A tryptophan on a helix is the most distinctive residue of this site, with a proline, an isoleucine and a phenylalanine along the same helix and two serines in the loop before it. The target is a thioredoxin-like fold domain-containing protein from the Bacteroidota/Chlorobiota group.

Target sequence: MKLELFYGITCPHCRVFKRLLKEVLPKYGGKFELKETLVSSPVGWIKSFKLGIHAVPVLLMNDEIIFRSLPTKEELINKLNERIIK

Starting minibinder, 74 residues: GEYRIEIEEFDPENFKKVEEILRDKAKIVVARAGDRVLALPRTKKGIFYFEFENEEEYRKEREAIKIAVEFLNQ

Modelled complex:
Amino acid sequence: MKLELFYGITCPHCRVFKRLLKEVLPKYGGKFELKETLVSSPVGWIKSFKLGIHAVPVLLMNDEIIFRSLPTKEELINKLNERIIK
Amino acid sequence: GEYRIEIEEFDPENFKKVEEILRDKAKIVVARAGDRVLALPRTKKGIFYFEFENEEEYRKEREAIKIAVEFLNQ
């Protein structure tokens, strides 16, 4: 499954989200592939504009937005477990 | 080409310098601020601002600046 985190360089919540993902994702044995997309880069700006992403952080799973802001660890785990079952 | 500058931070004085360069000398300014790279092209929507975490990322993605500028100029 593909995860994509949209982030900014001067974004405190984005840094926390990155750390949270680094802590949580290893527990899933490589089921999730994480890509980090900088919204202020040329490529990231185009993608965020086309997807209507106006604030960061945003986490996508398989090109669907699953979080529009920093979740708690419990919220992240619950969402990931929910998606694995299907 | 590009016109490169070195800055400590992006403040009003540095932006004024960028505006002068884009008026007189180049279509794009590339500024280094520590490890970070900033690319500021002139577009039909004004001077735009792109960031890269470091020089390596800039070199990998610099061609995408042209694509982004073309999109902005539509």

All structures and outcomes here come from computer prediction, and none is measured. Each candidate makes one change to the incumbent, the best binder design so far.

## Glu53Pro

Glu53, in a binder loop, hydrogen-bonds to the target's Tyr7. Will Glu53Pro let the binder engage the target more strongly?

Result: No, less strongly, by prediction, so the starting design stays. No reliable bound arrangement emerges. Proline cannot make that side-chain bond and may also constrain the loop.

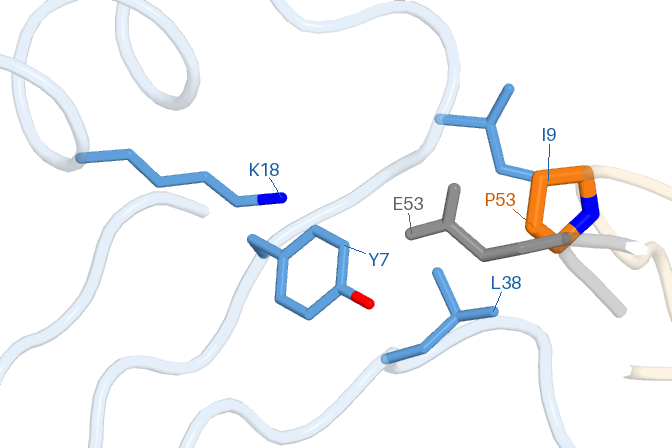
Glu53Pro is shown with the old side chain in gray, the new one in orange, and target residues Tyr7, Ile9, Lys18 and Leu38 in blue. Here and below, any dashes link polar atoms that lie close in one sampled model; the text goes by what most predictions agree on, which may be fewer bonds.

## Ala64Phe

Ala64, on the binder's second helix, grazes the target's Pro42 and Val43. What would you expect Ala64Phe to do to binding, if anything?

Result: Probably weaken it greatly, according to the prediction, and the change is dropped. The binder cannot be placed with confidence, perhaps because a ring needs more room than this spot offers.

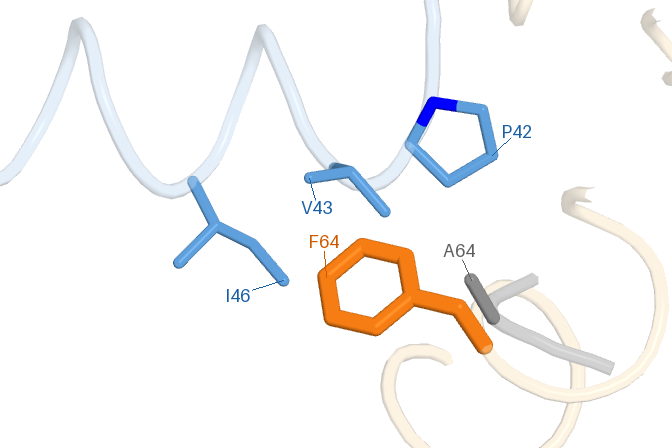
Ala64Phe is overlaid on the earlier pose beside target Pro42, Val43 and Ile46.

## Phe48Met

Phe48, on the binder's fourth strand, rests against the target's Trp45. Can you tell whether Phe48Met improves or worsens binding?

Result: It sharply worsens predicted binding, so Phe48 stays. The binder's position becomes uncertain. Methionine is hydrophobic too, but its flexible chain may be a poor substitute for a flat ring against tryptophan.

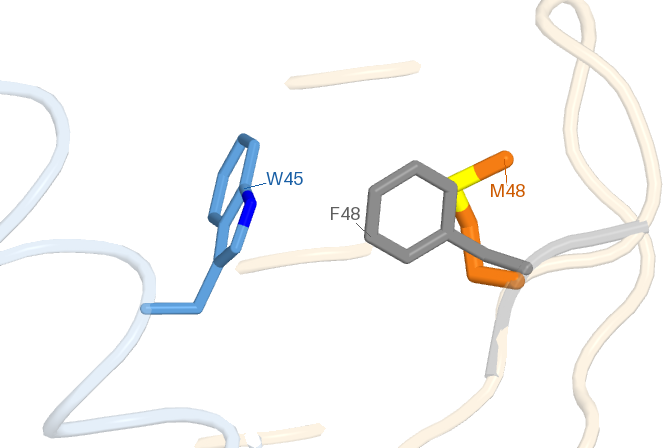
Phe48Met is overlaid on the earlier pose beside target Trp45.

## Glu61Trp

Glu61, on the binder's second helix, lightly brushes the target's Ser41, Pro42 and Val43. Will Glu61Trp give a stronger hold on the target?

Result: No, a far weaker one is predicted, and the incumbent stands. No dependable complex forms. Glutamate plausibly suits the start of the target's helix, where backbone NH groups need partners that tryptophan cannot supply.

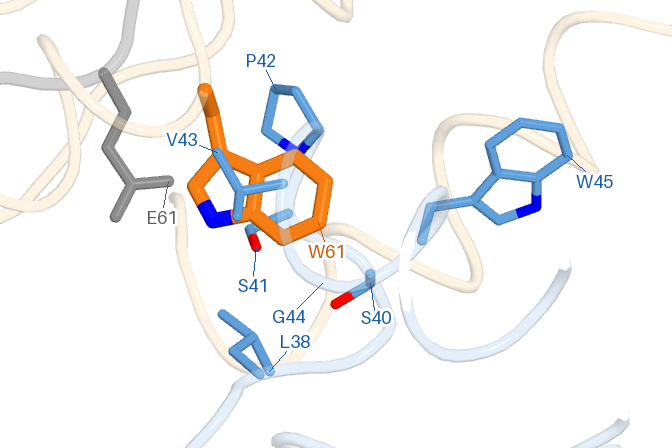
Glu61Trp is overlaid on the earlier pose near target Ser41, Pro42, Val43 and their neighbours.

## Ala68Val

Ala68, on the binder's second helix, nestles against the target's Pro42 and Ile46. What do you expect Ala68Val to do to binding strength?

Result: It is expected to weaken it greatly, so Ala68 remains. The docking is no longer clear. Branched valine probably crowds a close fit, and it also suits helices less well than alanine.

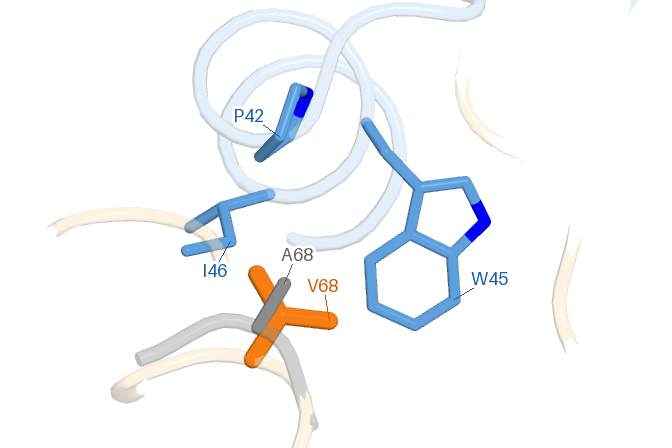
Ala68Val appears with target Pro42, Trp45 and Ile46.

## Glu51Ile

Glu51, on the binder's fourth strand, lies against the target's Ile9 and Ser40, hydrogen-bonding to Ser40 through both backbone and side chain. Does Glu51Ile improve or worsen binding?

Result: It worsens modelled binding severely and is discarded. The binder finds no convincing placement. Isoleucine cannot form the side-chain bond, and its branching may disturb the backbone pairing.

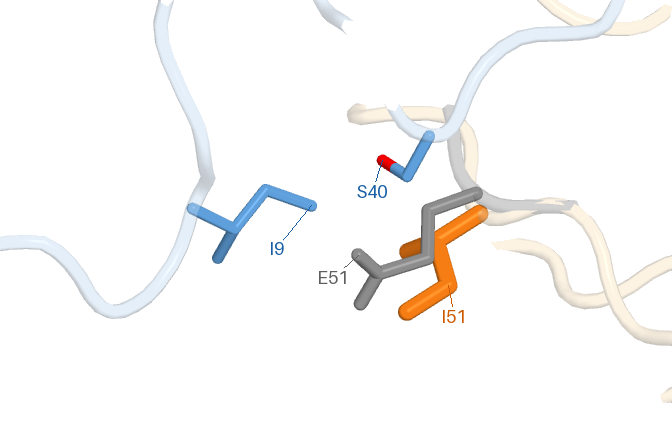
Glu51Ile appears with target Ile9 and Ser40.

## Glu61Asn

The binder's Glu61 still sits at the edge of the target's Ser41, Pro42 and Val43. Will Glu61Asn make the binder engage more strongly?

Result: No, less strongly in the prediction, and glutamate stays. The bound geometry is unresolved. Asparagine is polar but shorter and uncharged, which suggests that reach or charge matters here.

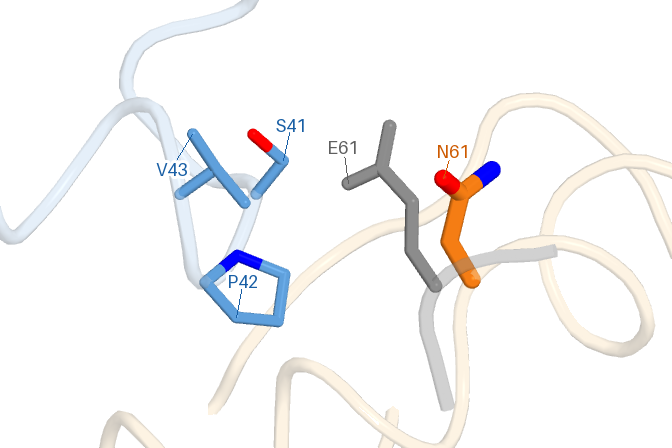
Glu61Asn appears with target Ser41, Pro42 and Val43.

## Glu61Tyr

Glu61Tyr puts a hydroxyl-bearing ring where the same binder glutamate skims the target's Ser41, Pro42 and Val43. What effect on binding would you expect, if any?

Result: A large weakening is predicted, with no trustworthy pose, and the incumbent is kept. Both aromatic replacements fare worse than asparagine, so bulk probably adds to the cost of losing the carboxylate.

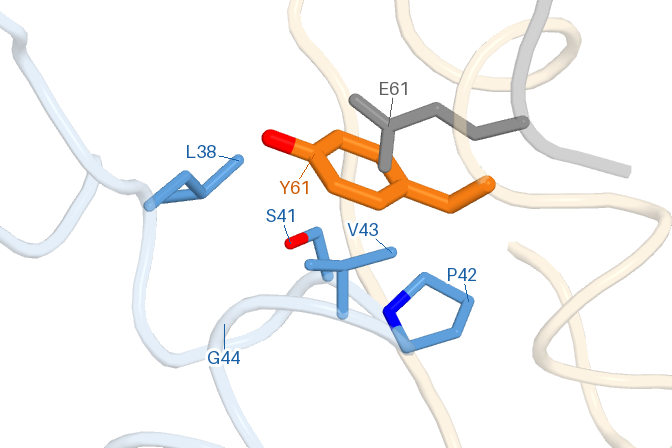
Glu61Tyr is overlaid on the earlier pose near target Leu38, Ser41, Pro42 and Val43.

## Phe50Thr

Phe50, on the binder's fourth strand, presses against the target's Pro42 and Trp45. Can you say whether Phe50Thr helps or harms binding?

Result: It harms predicted binding badly, so Phe50 stays. The binder cannot be reliably positioned. Small, polar threonine presumably cannot cover the two target rings as phenylalanine does.

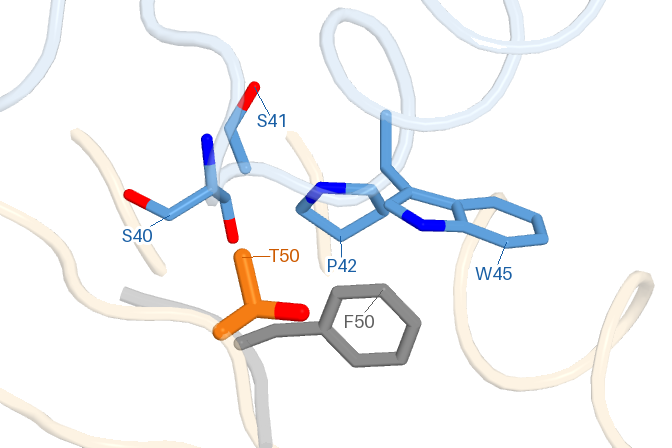
Phe50Thr is overlaid on the earlier pose beside target Ser40, Ser41, Pro42 and Trp45.

## Ile28Val

Ile28, on the binder's second strand, has no consistent contact with the target. Will Ile28Val let the binder hold on more strongly?

Result: Yes, more strongly, as computed, and this candidate becomes the incumbent. Val28 makes no lasting contact either, so the contacts do not explain the gain. A small adjustment of the binder's own packing is one possibility.

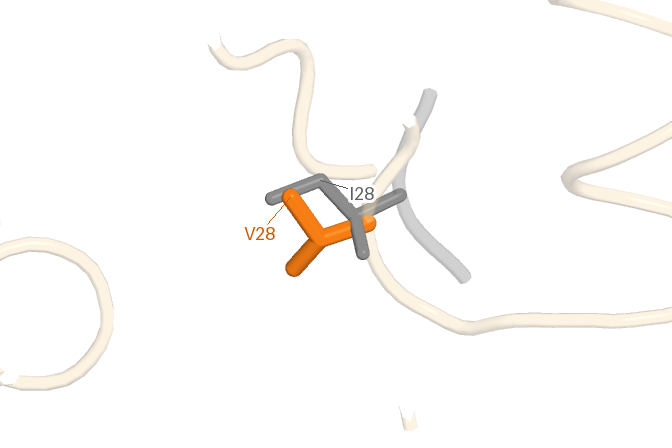
Ile28Val is shown with no target residue near enough to draw.

## Glu57Leu

Glu57, on the binder's second helix, does not regularly meet the target. What would you expect Glu57Leu to do to binding?

Result: Probably strengthen it, the prediction says, and Leu57 joins Val28 in the incumbent. Leucine lightly touches the target's Leu38 and Ser41. The binder's Glu61 gains hydrogen bonds to target Ser41 and the Val43 backbone, while its Glu51 trades packing and a side-chain bond with target Ser40 for another bond from its own backbone. Removing a nearby negative charge may help Glu61 settle.

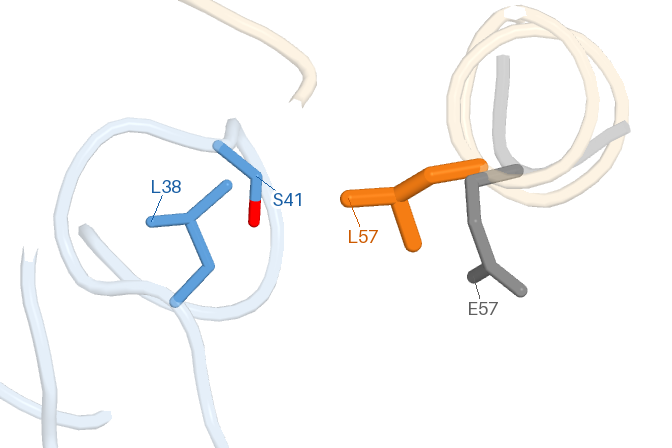
Glu57Leu appears with target Leu38 and Ser41.

## Arg36Lys

Arg36, on the binder's third strand, leans on the target's Ile9. Is binding improved or worsened by Arg36Lys?

Result: It is predicted to be much worse, and Arg36 is retained. No clear binding mode remains. Lysine keeps the positive charge, so arginine's length or broad, flat tip is probably what counts.

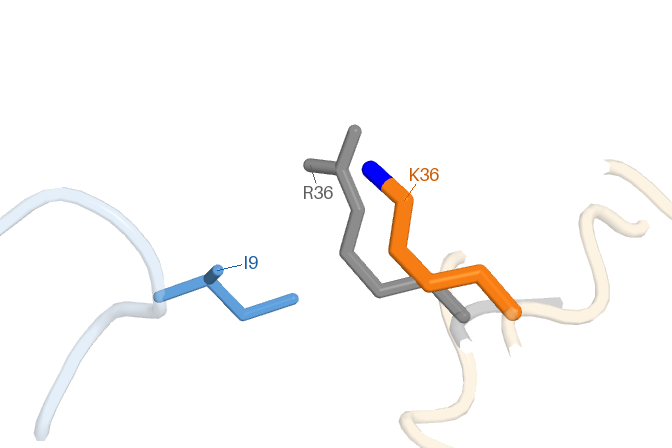
Arg36Lys appears with target Ile9.

## Phe48Met with Val28 and Leu57

In the current incumbent, Phe48 still lies against the target's Trp45. Will Phe48Met make this version engage more strongly?

Result: No, far less strongly in the model, and Phe48 stays. Met48 does contact Trp45, but the binder's Glu61 loses both new hydrogen bonds and its Glu51 reverts to the earlier contacts with target Ser40. The ring may help position the wider interface.

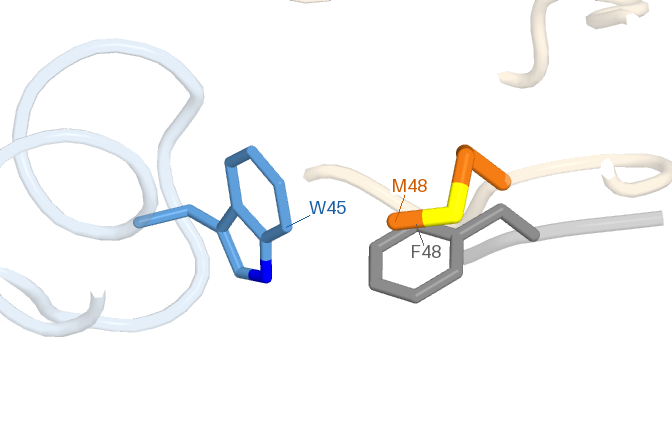
Phe48Met appears with target Trp45.

## Pro41Gly

The binder's Pro41, on its third strand, makes no sustained target contact. What, if anything, should Pro41Gly do to binding strength?

Result: It is predicted to weaken it greatly and is set aside. The complex becomes ill-defined. Direct contacts offer no explanation, though exchanging rigid proline for flexible glycine could loosen the binder's fold.

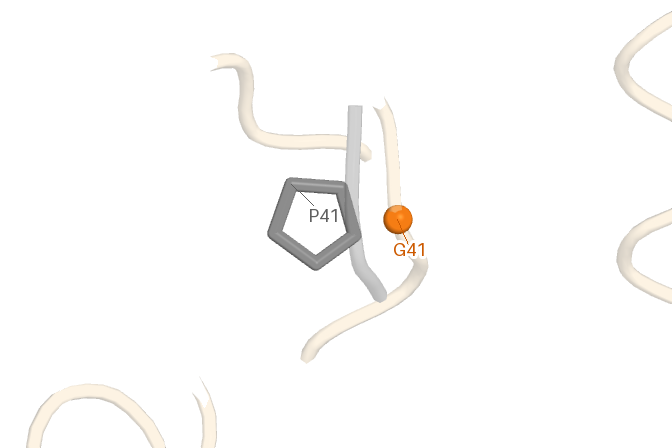
Pro41Gly is shown with no target residue close enough to include.

## Tyr49Lys

Tyr49 lies between Phe48 and Phe50 on the binder's fourth strand, without a stable target contact. Can you tell whether Tyr49Lys improves or worsens binding?

Result: It improves predicted binding, and Lys49 is carried forward with Val28 and Leu57. Lysine also lacks a regular partner on the target, so the contacts leave this gain unexplained.

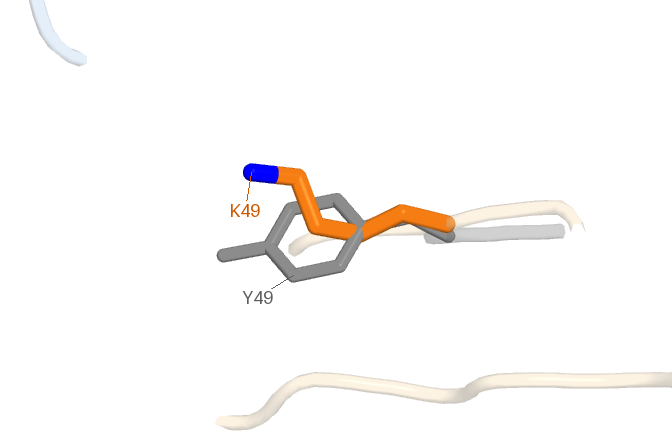
Tyr49Lys is shown with no target residue within drawing range.

## Lys60Glu

Lys60, on the binder's second helix, has no persistent contact with the target. Will the charge reversal Lys60Glu strengthen engagement?

Result: No, modelled engagement is weaker, and Lys60 stays. Glu60 gains no firm contact. The binder's Glu51 swaps a backbone bond to target Ser40 for a side-chain bond and packing, and target Ser41 loses its backbone bond with Glu51 and its contact with binder Phe52. Extra negative charge beside Glu61 may shift how the binder sits.

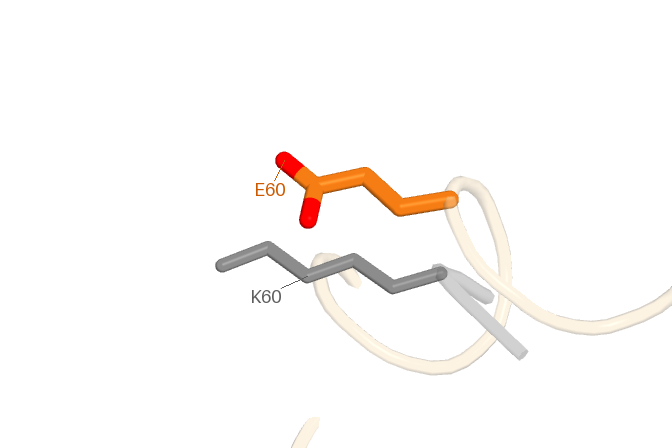
Lys60Glu is shown with no target residue near enough to draw.

## Phe48Arg

The binder's Phe48 now only grazes the target's Trp45. What would you expect Phe48Arg to do to binding?

Result: Probably weaken it greatly, since the prediction yields no secure placement, and the incumbent stands. As with methionine, the loss suggests that the ring supports the interface beyond its direct contact.

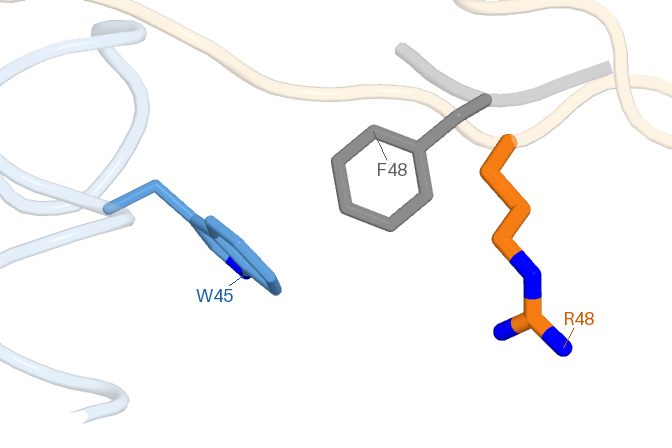
Phe48Arg is overlaid on the earlier pose beside target Trp45.

## Ile65Trp

Ile65, on the binder's second helix, sits against the target's Pro42. Can you tell me whether Ile65Trp improves or worsens binding to the target?

Result: It greatly worsens predicted binding, so Ile65 stays. Trp65 still meets Pro42, and the binder's Ala68 gains contact with target Trp45. However, binder Glu51 gives up backbone bonds to target Ser40 and Ser41 for a side-chain bond to Ser40, and binder Phe52 leaves Ser41. The large ring may wedge the strand away.

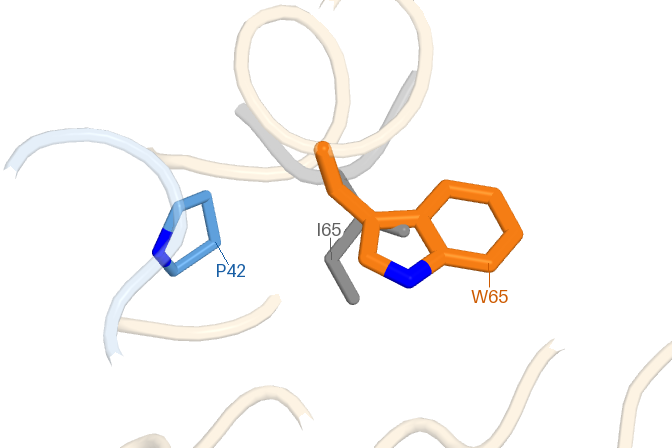
Ile65Trp appears with target Pro42.

## What does this target want from a binder?

The best design carries Ile28Val, Tyr49Lys and Glu57Leu. It is predicted to bind far better than the start, with a confidently modelled interface.

Final sequence: GEYRIEIEEFDPENFKKVEEILRDKAKVVVARAGDRVLALPRTKKGIFKFEFENEELYRKEREAIKIAVEFLNQ

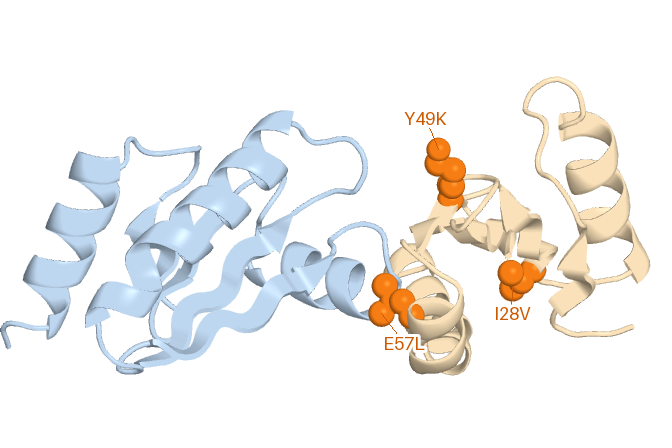
The final complex shows the target in pale blue, the binder in pale orange, and side chains that differ from the start as orange spheres.

The predictions favor a closely fitted hydrophobic surface over the target's Pro42, Trp45 and Ile46. On the binder, that means aromatic Phe50 with Phe48 in support, medium-sized Ile65 and small Ala68. Binder Phe52, Ile67, Phe71 and Leu72 extend the surface, although no candidate tests them.

They also favor specific polar partners. Binder Glu51 pairs its backbone with target Ser40 and Ser41, Glu53 bonds to target Tyr7, Glu61 bonds to target Ser41 and the Val43 backbone, and Arg36 lies against target Ile9.

The predictions argue against extra bulk at binder positions 61, 64, 65 and 68, losing the rings at 48 and 50, or replacing those polar partners, as well as glycine at 41 and glutamate at 60. Every predicted gain comes from a position that starts without consistent target contact, though not every such position tolerates change.